# Side-chain replacements in a minibinder against PyrR

The target is PyrR, the bifunctional pyr operon transcriptional regulator/uracil phosphoribosyltransferase from Bacteroidota.

Target sequence: MKKGREIMSPVRFGLTLRRLKEQLIEDFGENEEVCLIGIQPRGTILMKHILQLIDTEKVKFKIFEGHLDITFYRDDFRRREKMLMPDYNKMDFLIEGRDVVLIDDVLYTGRTIQAALNALQHYGRPATIKLMTLIDRRFNRHLPIQCDYKGMEVDAVDNAYVQVNWGAAKDHQVLLFDSKPEK

Starting binder sequence: MPISEEEIEEIKRLLAYLLKQDPRFSFVLKRFIEAKRNGDDDELIFELHLLRRVARRYRREQQ

Folding the sequences together gives this model.
């Protein structure tokens, strides 16, 4: 399968990133600080693009940037041991008492977010955790998890596949395929 | 890998430094005391690496 349907054009993609950034500034602009934590690798990509849009000379709040790796995190003891190694996570701050925005590119079943929340327990008890995603596949949830900031909703059925393409700004897009492409 | 006595002393030193900077690190101190009591070397190793990274950040921000 070579082509999906484009559901977010490069222009709409750029406008959506700016809207997400403005929502962060609206919510946290009067705060002293905020923690932005991207789930690696694709949540970190989204987070960095949002950060590039924030003019740090104009905002008053300090941004703590973190990267969270949950690829080895699952339910057994060995996976939990690997997740406890902070060198997989690029976190040089505590979230204790702080406001956190957790960032991923696509919210699907919610299980990735569950794993991320478990990993974050080692960094403190945050005052709040909010969730940002570019794409919300809202009909496929396994868990009671919702995003607080979303780029767009996608109502595609179980076999559909959402592909977020990054690159130069002219190449940013979101594609929807009726089924997963072959490797 | 078991945590060494030298590494435990490093945790104590880093916590003493960081607690002077920010009382938020009492969260880590509480976890350290519990981990030592329980012999949880995995948690102690996690705390060592976390404290090293955070201390480097605090030192950079003071320059």
């Amino acid at each position: 399968m070579k082509k999906g349907r484009e559901i977010m054009s490069p222009v709409r993609f750029g406008l959506t990133l700016r809207r997400l950034k403005e929502q962060l500034i609206e919510d946290f602009g009067e705060n002293e600080e905020v923690c932005l934590i991207g789930i690696q690798p694709r949540g970190t990509i989204l987070m960095k693009h949002i950060l590039q849009l924030i003019d740090t000379e104009k905002v008053k709040f300090k941004i703590f940037e973190g990267h969270l790796d949950i690829t080895f995190y699952r339910d057994d003891f060995r996976r939990r041991e690997k997740m406890l190694m902070p060198d997989y996570n690029k976190m040089d701050f505590l979230i204790e008492g702080r406001d956190v925005v957790l960032i991923d590119d696509v919210l699907y079943t919610g299980r990735t977010i569950q794993a991320a929340l478990n990993a974050l327990q080692h960094y403190g008890r945050p005052a709040t955790i909010k969730l940002m995603t570019l794409i919300d596949r809202r009909f496929n949830r396994h868990l009671p998890i919702q995003c607080d900031y979303k780029g767009m909703e996608v109502d595609a059925v179980d076999n559909a596949y959402v592909q977020v393409n990054w690159g130069a700004a002219k190449d940013h897009q979101v594609l929807l395929f009726d089924s997963k492409p072959e490797k | 890998m078991p945590i060494s006595e030298e590494e435990i002393e490093e945790i104590k030193r880093l916590l003493a430094y960081l607690l002077k900077q920010d009382p938020r690190f009492s969260f880590v101190l509480k976890r350290f005391i519990e981990a030592k009591r329980n012999g949880d070397d995995d948690e102690l190793i996690f705390e060592l690496h976390l404290l090293r990274r955070v201390a480097r950040r605090y030192r950079r921000e003071q320059q």

Nothing here is measured in a lab: the structures and the effect of each replacement are computational predictions.

## Mutant 1

Lys36Arg + Glu47Ile + Val54Ile ranks far worse than the starting binder, which remains the baseline. Of these binder residues, only Val54 in helix 3 has a steady partner, the target's Asp92. The mutant cannot be placed reliably on the target. Isoleucine may crowd that contact, or the other replacements may disturb the binder's own helices.

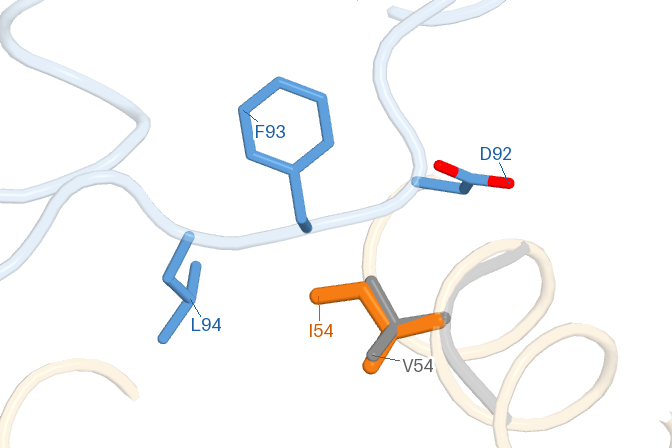
Val54Ile overlaid on the baseline pose near target Asp92, Phe93 and Leu94, with the old side chain gray, the new one orange and target residues blue. Each close-up shows one of several predicted models, with close polar atoms joined by dashes; the description keeps to bonds found in a majority of the models.

## Mutant 2

Phe25Gln + Arg31Met + Phe46Tyr is predicted to diminish binding sharply. In the baseline's helix 2, Phe25 rests on target Leu94 and Arg31 hydrogen-bonds to target His122. In helix 3, Phe46 meets target Pro86, His122 and Tyr123. No dependable pose emerges, perhaps because two packing residues become more polar while methionine gives up arginine's hydrogen-bond donors.

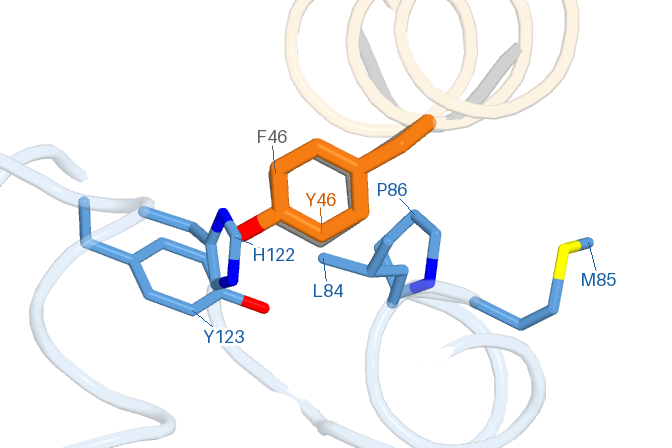
Phe46Tyr overlaid on the baseline pose beside target Pro86, His122 and Tyr123.

## Mutant 3

Phe27Asn is expected to make a weaker binder. The helix 2 phenylalanine lies across target Glu96, His122, Tyr123 and Gly124. A small polar amide probably cannot cover the same surface as the ring, although the mutant's placement is too uncertain to show new contacts.

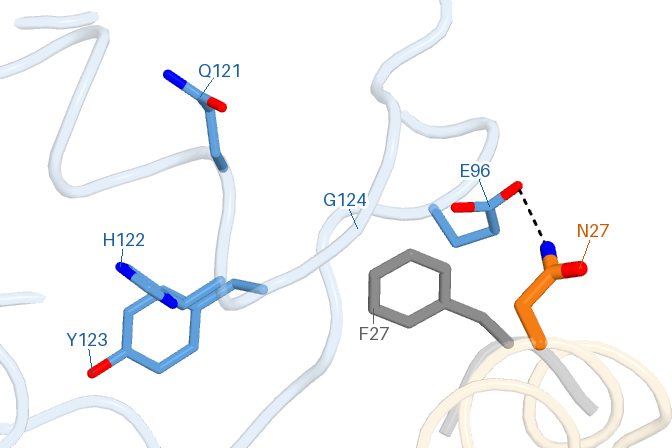
Phe27Asn with target Glu96, His122, Tyr123 and Gly124.

## Mutant 4

Arg24Ile + Arg31Val + Arg60Ile ranks worse than the baseline. In helix 2, Ile24 keeps the arginine's packing against target Leu94, Glu96 and Arg98, but loses its salt bridge to target Glu33 and its hydrogen bond to the Glu96 backbone. Val31 no longer reaches target His122, and Ile60 in helix 3 gives up a salt bridge to target Asp92. These polar losses apparently outweigh both relief from the like charge of Arg98 and a new hydrogen bond from binder Arg53 to the target's Met91 backbone.

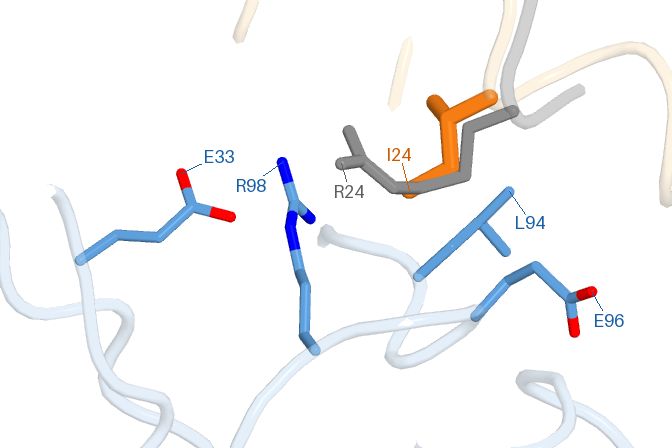
Arg24Ile among target Glu33, Leu94, Glu96 and Arg98.

## Mutant 5

Asp42Pro is predicted to boost binding and becomes part of the baseline. Near the start of binder helix 3, the aspartate only grazes target Leu84, while proline lightly touches both target Arg80 and Leu84. Binder Asp40, in the preceding loop, gains a salt bridge to Arg80. Proline often suits the first turn of a helix, so it may help by steadying the backbone and positioning that loop.

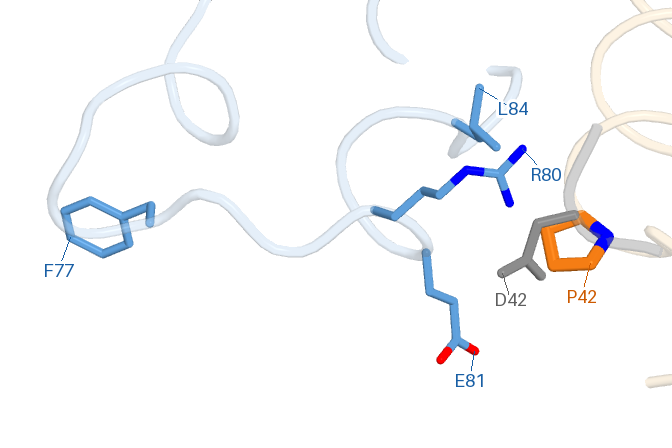
Asp42Pro near target Phe77, Arg80, Glu81 and Leu84.

## Mutant 6

Arg53Asn ranks about level with the baseline and is not kept. In helix 3, the arginine forms a salt bridge with target Asp87 and leans on target Asp92. Asparagine retains only the latter contact, which suggests that this salt bridge adds little.

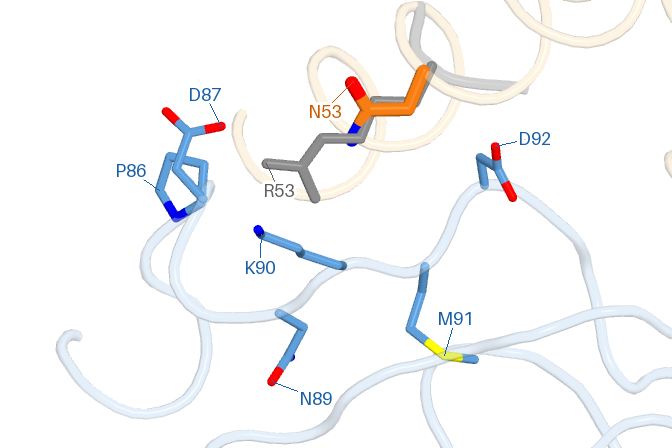
Arg53Asn beside target Asp87, Met91 and Asp92.

## Mutant 7

Val28Trp + Arg31Leu + Phe46Val is expected to be a much weaker binder. In the baseline, Val28 of helix 2 contacts target Leu94, Arg31 bonds to target His122, and Phe46 covers target Leu84, His122 and Tyr123. The mutant has no trustworthy pose. Tryptophan may be too bulky and valine too small, and leucine's side chain cannot hydrogen-bond, but their separate costs are unknown.

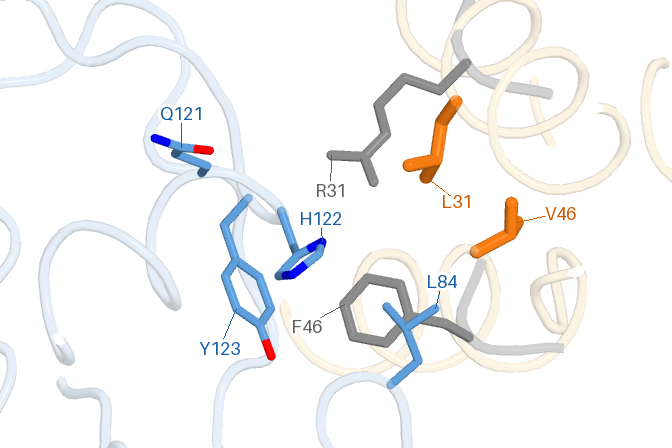
Phe46Val and Arg31Leu overlaid on the baseline pose near target Leu84, His122 and Tyr123.

## Mutant 8

With Asp22Asn + Asp40Asn + Glu43Arg, the design ranks far worse. All three original acids sit near target arginines: loop residue Asp22 brushes Arg98, Asp40 pairs with Arg80, and Glu43 in helix 3 just reaches Arg80 and Leu84. Removing negative charge and adding a positive one plausibly turns attraction into repulsion, though the mutant's contacts are unresolved.

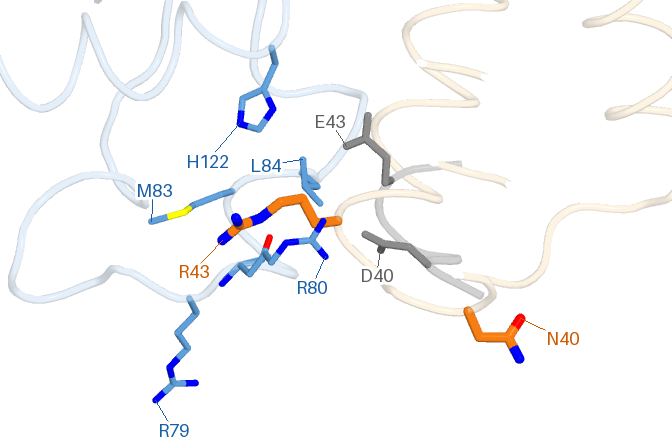
Glu43Arg and Asp40Asn overlaid on the baseline pose near target Arg79, Arg80 and Leu84.

## Mutant 9

Phe25Asp + Asp40Ala + Phe46Asn is predicted to diminish binding greatly. The binder loses the ring facing target Leu94, the charge paired with target Arg80, and the ring against target Leu84, His122 and Tyr123. No convincing complex results. Lost hydrophobic coverage is a likely contributor, but cannot be separated from the missing salt bridge.

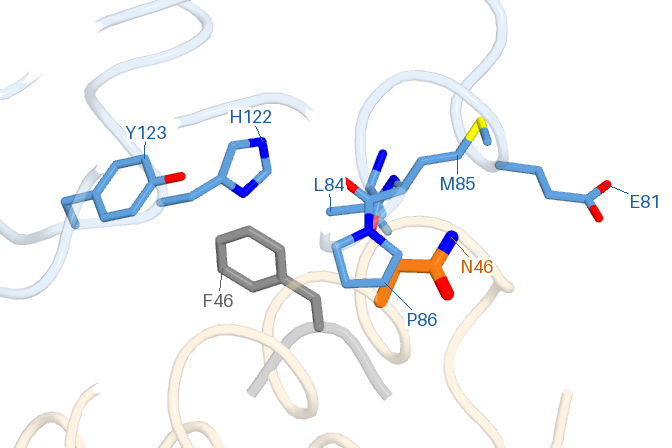
Phe46Asn overlaid on the baseline pose beside target Leu84, His122 and Tyr123.

## Mutant 10

Arg24Asp + Phe27Gln + Glu61Arg ranks much worse than the baseline. Binder Arg24 normally pairs with target Glu33, and Glu61 in helix 3 with target Lys62, so both reversals would bring like charges together. Glutamine also removes the ring lying against target His122 and Tyr123. Any of these could explain why the mutant finds no clear placement.

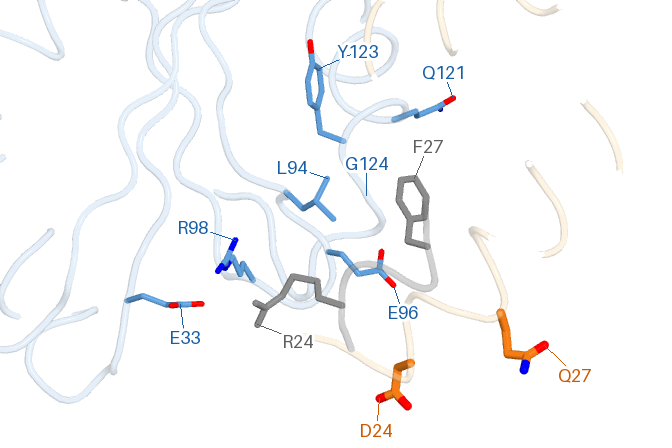
Arg24Asp and Phe27Gln overlaid on the baseline pose near target Glu33, Glu96, Arg98 and Tyr123.

## Mutant 11

Phe27Thr + Glu43Tyr + Arg53His is expected to bind far more weakly. The replacements remove binder Phe27's broad aromatic contact, an acid near target Arg80 and the arginine paired with target Asp87. The new pose is uncertain. Mutants 3 and 6 make the lost ring a likelier cause than the lost salt bridge, though tyrosine and histidine could bring problems of their own.

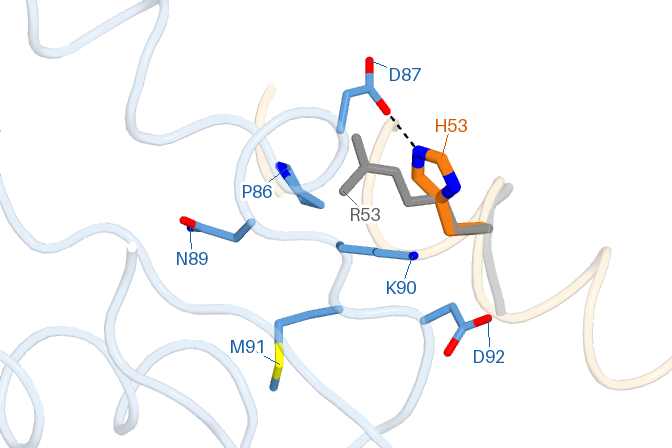
Arg53His with target Pro86, Asp87 and Asp92.

## Mutant 12

Phe25Asn ranks far worse than the baseline. The binder's phenylalanine makes a hydrophobic contact with target Leu94, and with asparagine there the complex cannot be modelled with confidence. In this sequence background, the ring seems to matter for covering the leucine or supporting helix 2.

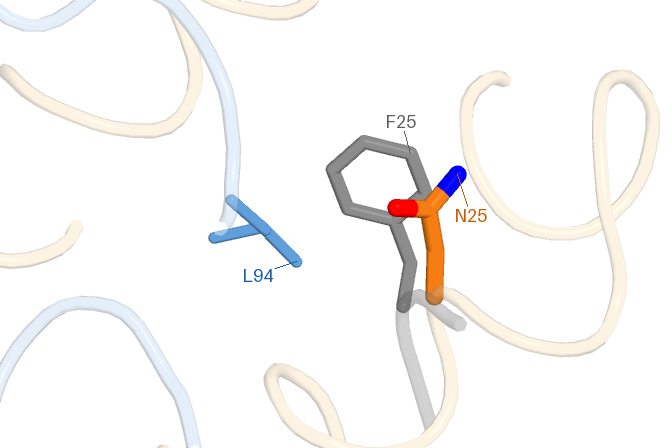
Phe25Asn overlaid on the baseline pose next to target Leu94.

## Mutant 13

Asp40Leu + Leu50Val + Glu61Arg is predicted to diminish binding substantially. Leu40 loses the salt bridge to target Arg80, and Arg61 puts a positive charge beside target Lys62 where glutamate attracts it. In helix 3, Val50 still touches target Tyr123, as leucine does. Binder Pro42, Phe46 and His49 gain contacts with target Leu84, Pro86 and Asp87, respectively, without making up the loss. The broken charge pairs are plausible causes, though the shorter valine may contribute.

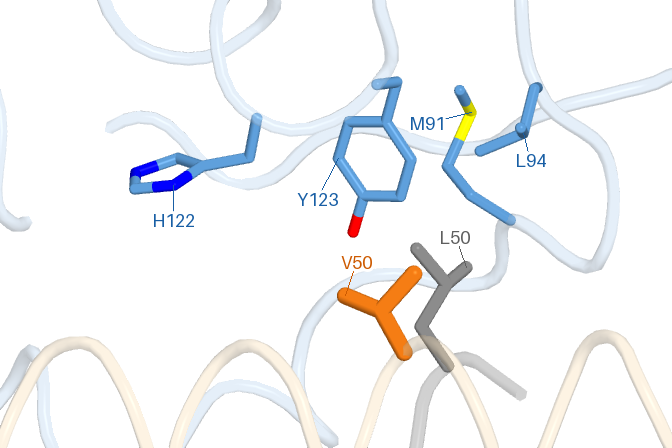
Leu50Val among target Met91, Leu94, His122 and Tyr123.

## Mutant 14

Arg31Tyr + Glu43Asp + Arg57Lys is expected to be a far weaker binder. In helix 3 of the baseline, Arg57 lies against target Phe64 and forms a salt bridge with target Asp92, despite nearby target Lys62. Lysine keeps the charge but lacks arginine's flat guanidinium group. Tyr31 may miss the hydrogen bond to target His122, and Asp43 has less reach toward target Arg80. Without a reliable pose, these remain possibilities.

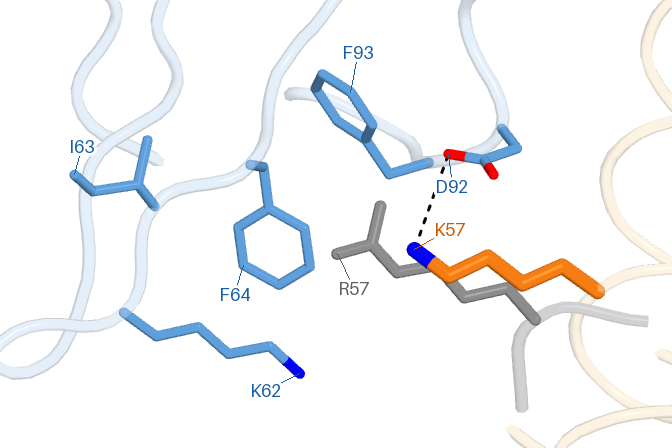
Arg57Lys beside target Lys62, Phe64 and Asp92.

## Mutant 15

Arg24Tyr ranks much worse. Tyrosine cannot reproduce the binder arginine's salt bridge to target Glu33, and its rigid ring may fit poorly among target Leu94, Glu96 and Arg98. Its own contacts are undetermined, but the result agrees with mutant 4 in suggesting that packing alone is insufficient here.

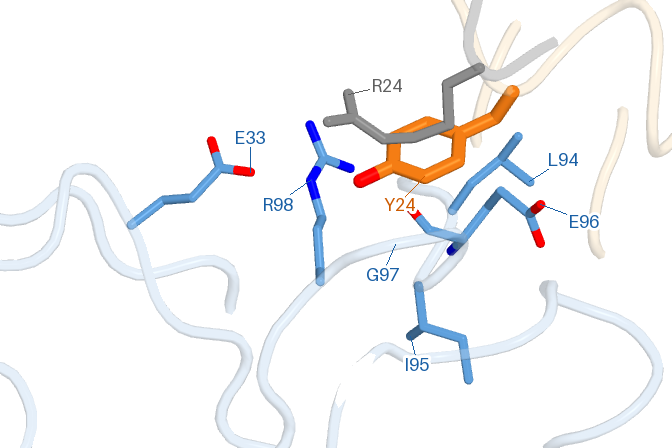
Arg24Tyr overlaid on the baseline pose near target Glu33, Leu94, Glu96 and Arg98.

## Mutant 16

Met1Pro + Phe25Asn + Arg53Asn is predicted to boost binding and becomes the baseline. Neither methionine nor proline at the binder's N-terminus has a steady target contact. Asn25 still touches target Leu94, and Asn53 keeps the contact with target Asp92 while losing the salt bridge to target Asp87. Binder Leu50 and Val54 now also meet Leu94, and binder Arg24 loses its hydrogen bond to the target's Glu96 backbone.

Alone, Phe25Asn ranks far worse and Arg53Asn is neutral, while Met1Pro is never isolated. Helix 3 may compensate for the missing ring by covering Leu94, but the contacts do not reveal which replacement allows this.

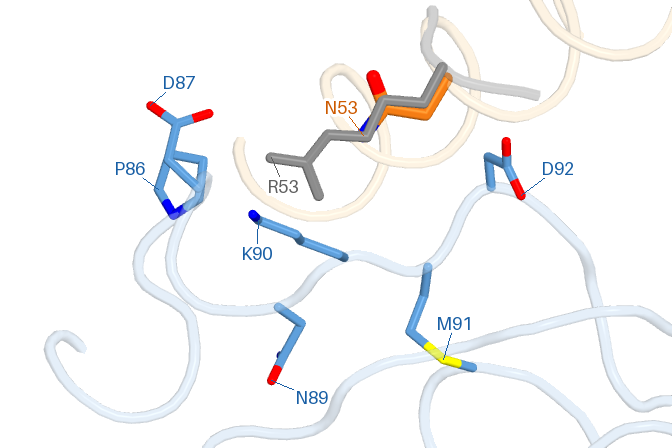
Arg53Asn with target Pro86, Asp87, Met91 and Asp92.

## What the target wants from a binder

The best design is mutant 16, which carries Met1Pro + Phe25Asn + Asp42Pro + Arg53Asn relative to the start. It ranks far better than the starting binder, and its interface is predicted with confidence.

Final binder sequence: PPISEEEIEEIKRLLAYLLKQDPRNSFVLKRFIEAKRNGDDPELIFELHLLRNVARRYRREQQ

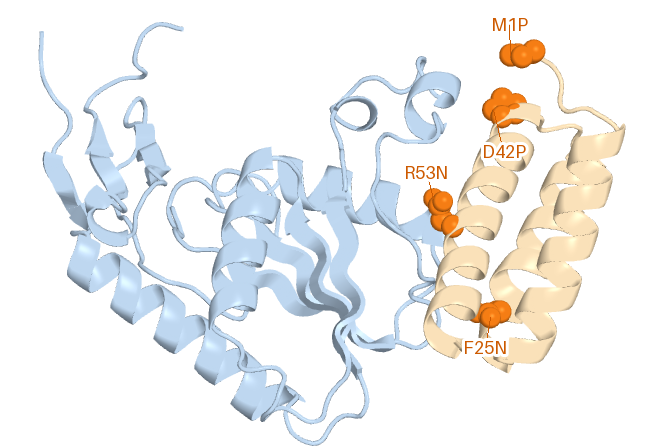
The final complex, with the target pale blue, the binder pale orange and side chains that differ from the start as orange spheres.

The predictions favor a hydrophobic center built from binder helices 2 and 3. Phe27 and Phe46 cover the target's His122 and Tyr123, while Val28, Leu50 and Val54 gather around its Leu94. A single replacement supports the ring at position 27, whereas evidence for the others comes from contacts and combined replacements.

Around that center, they favor complementary polar groups: binder Arg24 at target Glu33, Arg31 at His122, Asp40 at Arg80, Arg57 and Arg60 at Asp92, and Glu61 at Lys62. Of these, only Arg24 is tested alone. Proline is preferred to aspartate at binder position 42, and position 53 does not need a positive charge.

The predictions argue against removing or reversing the charges in those pairs, and against trading Phe27 or Phe46 for small or polar side chains. Position 25 depends on context: asparagine is favored in the company of Pro1 and Asn53, but strongly disfavored alone.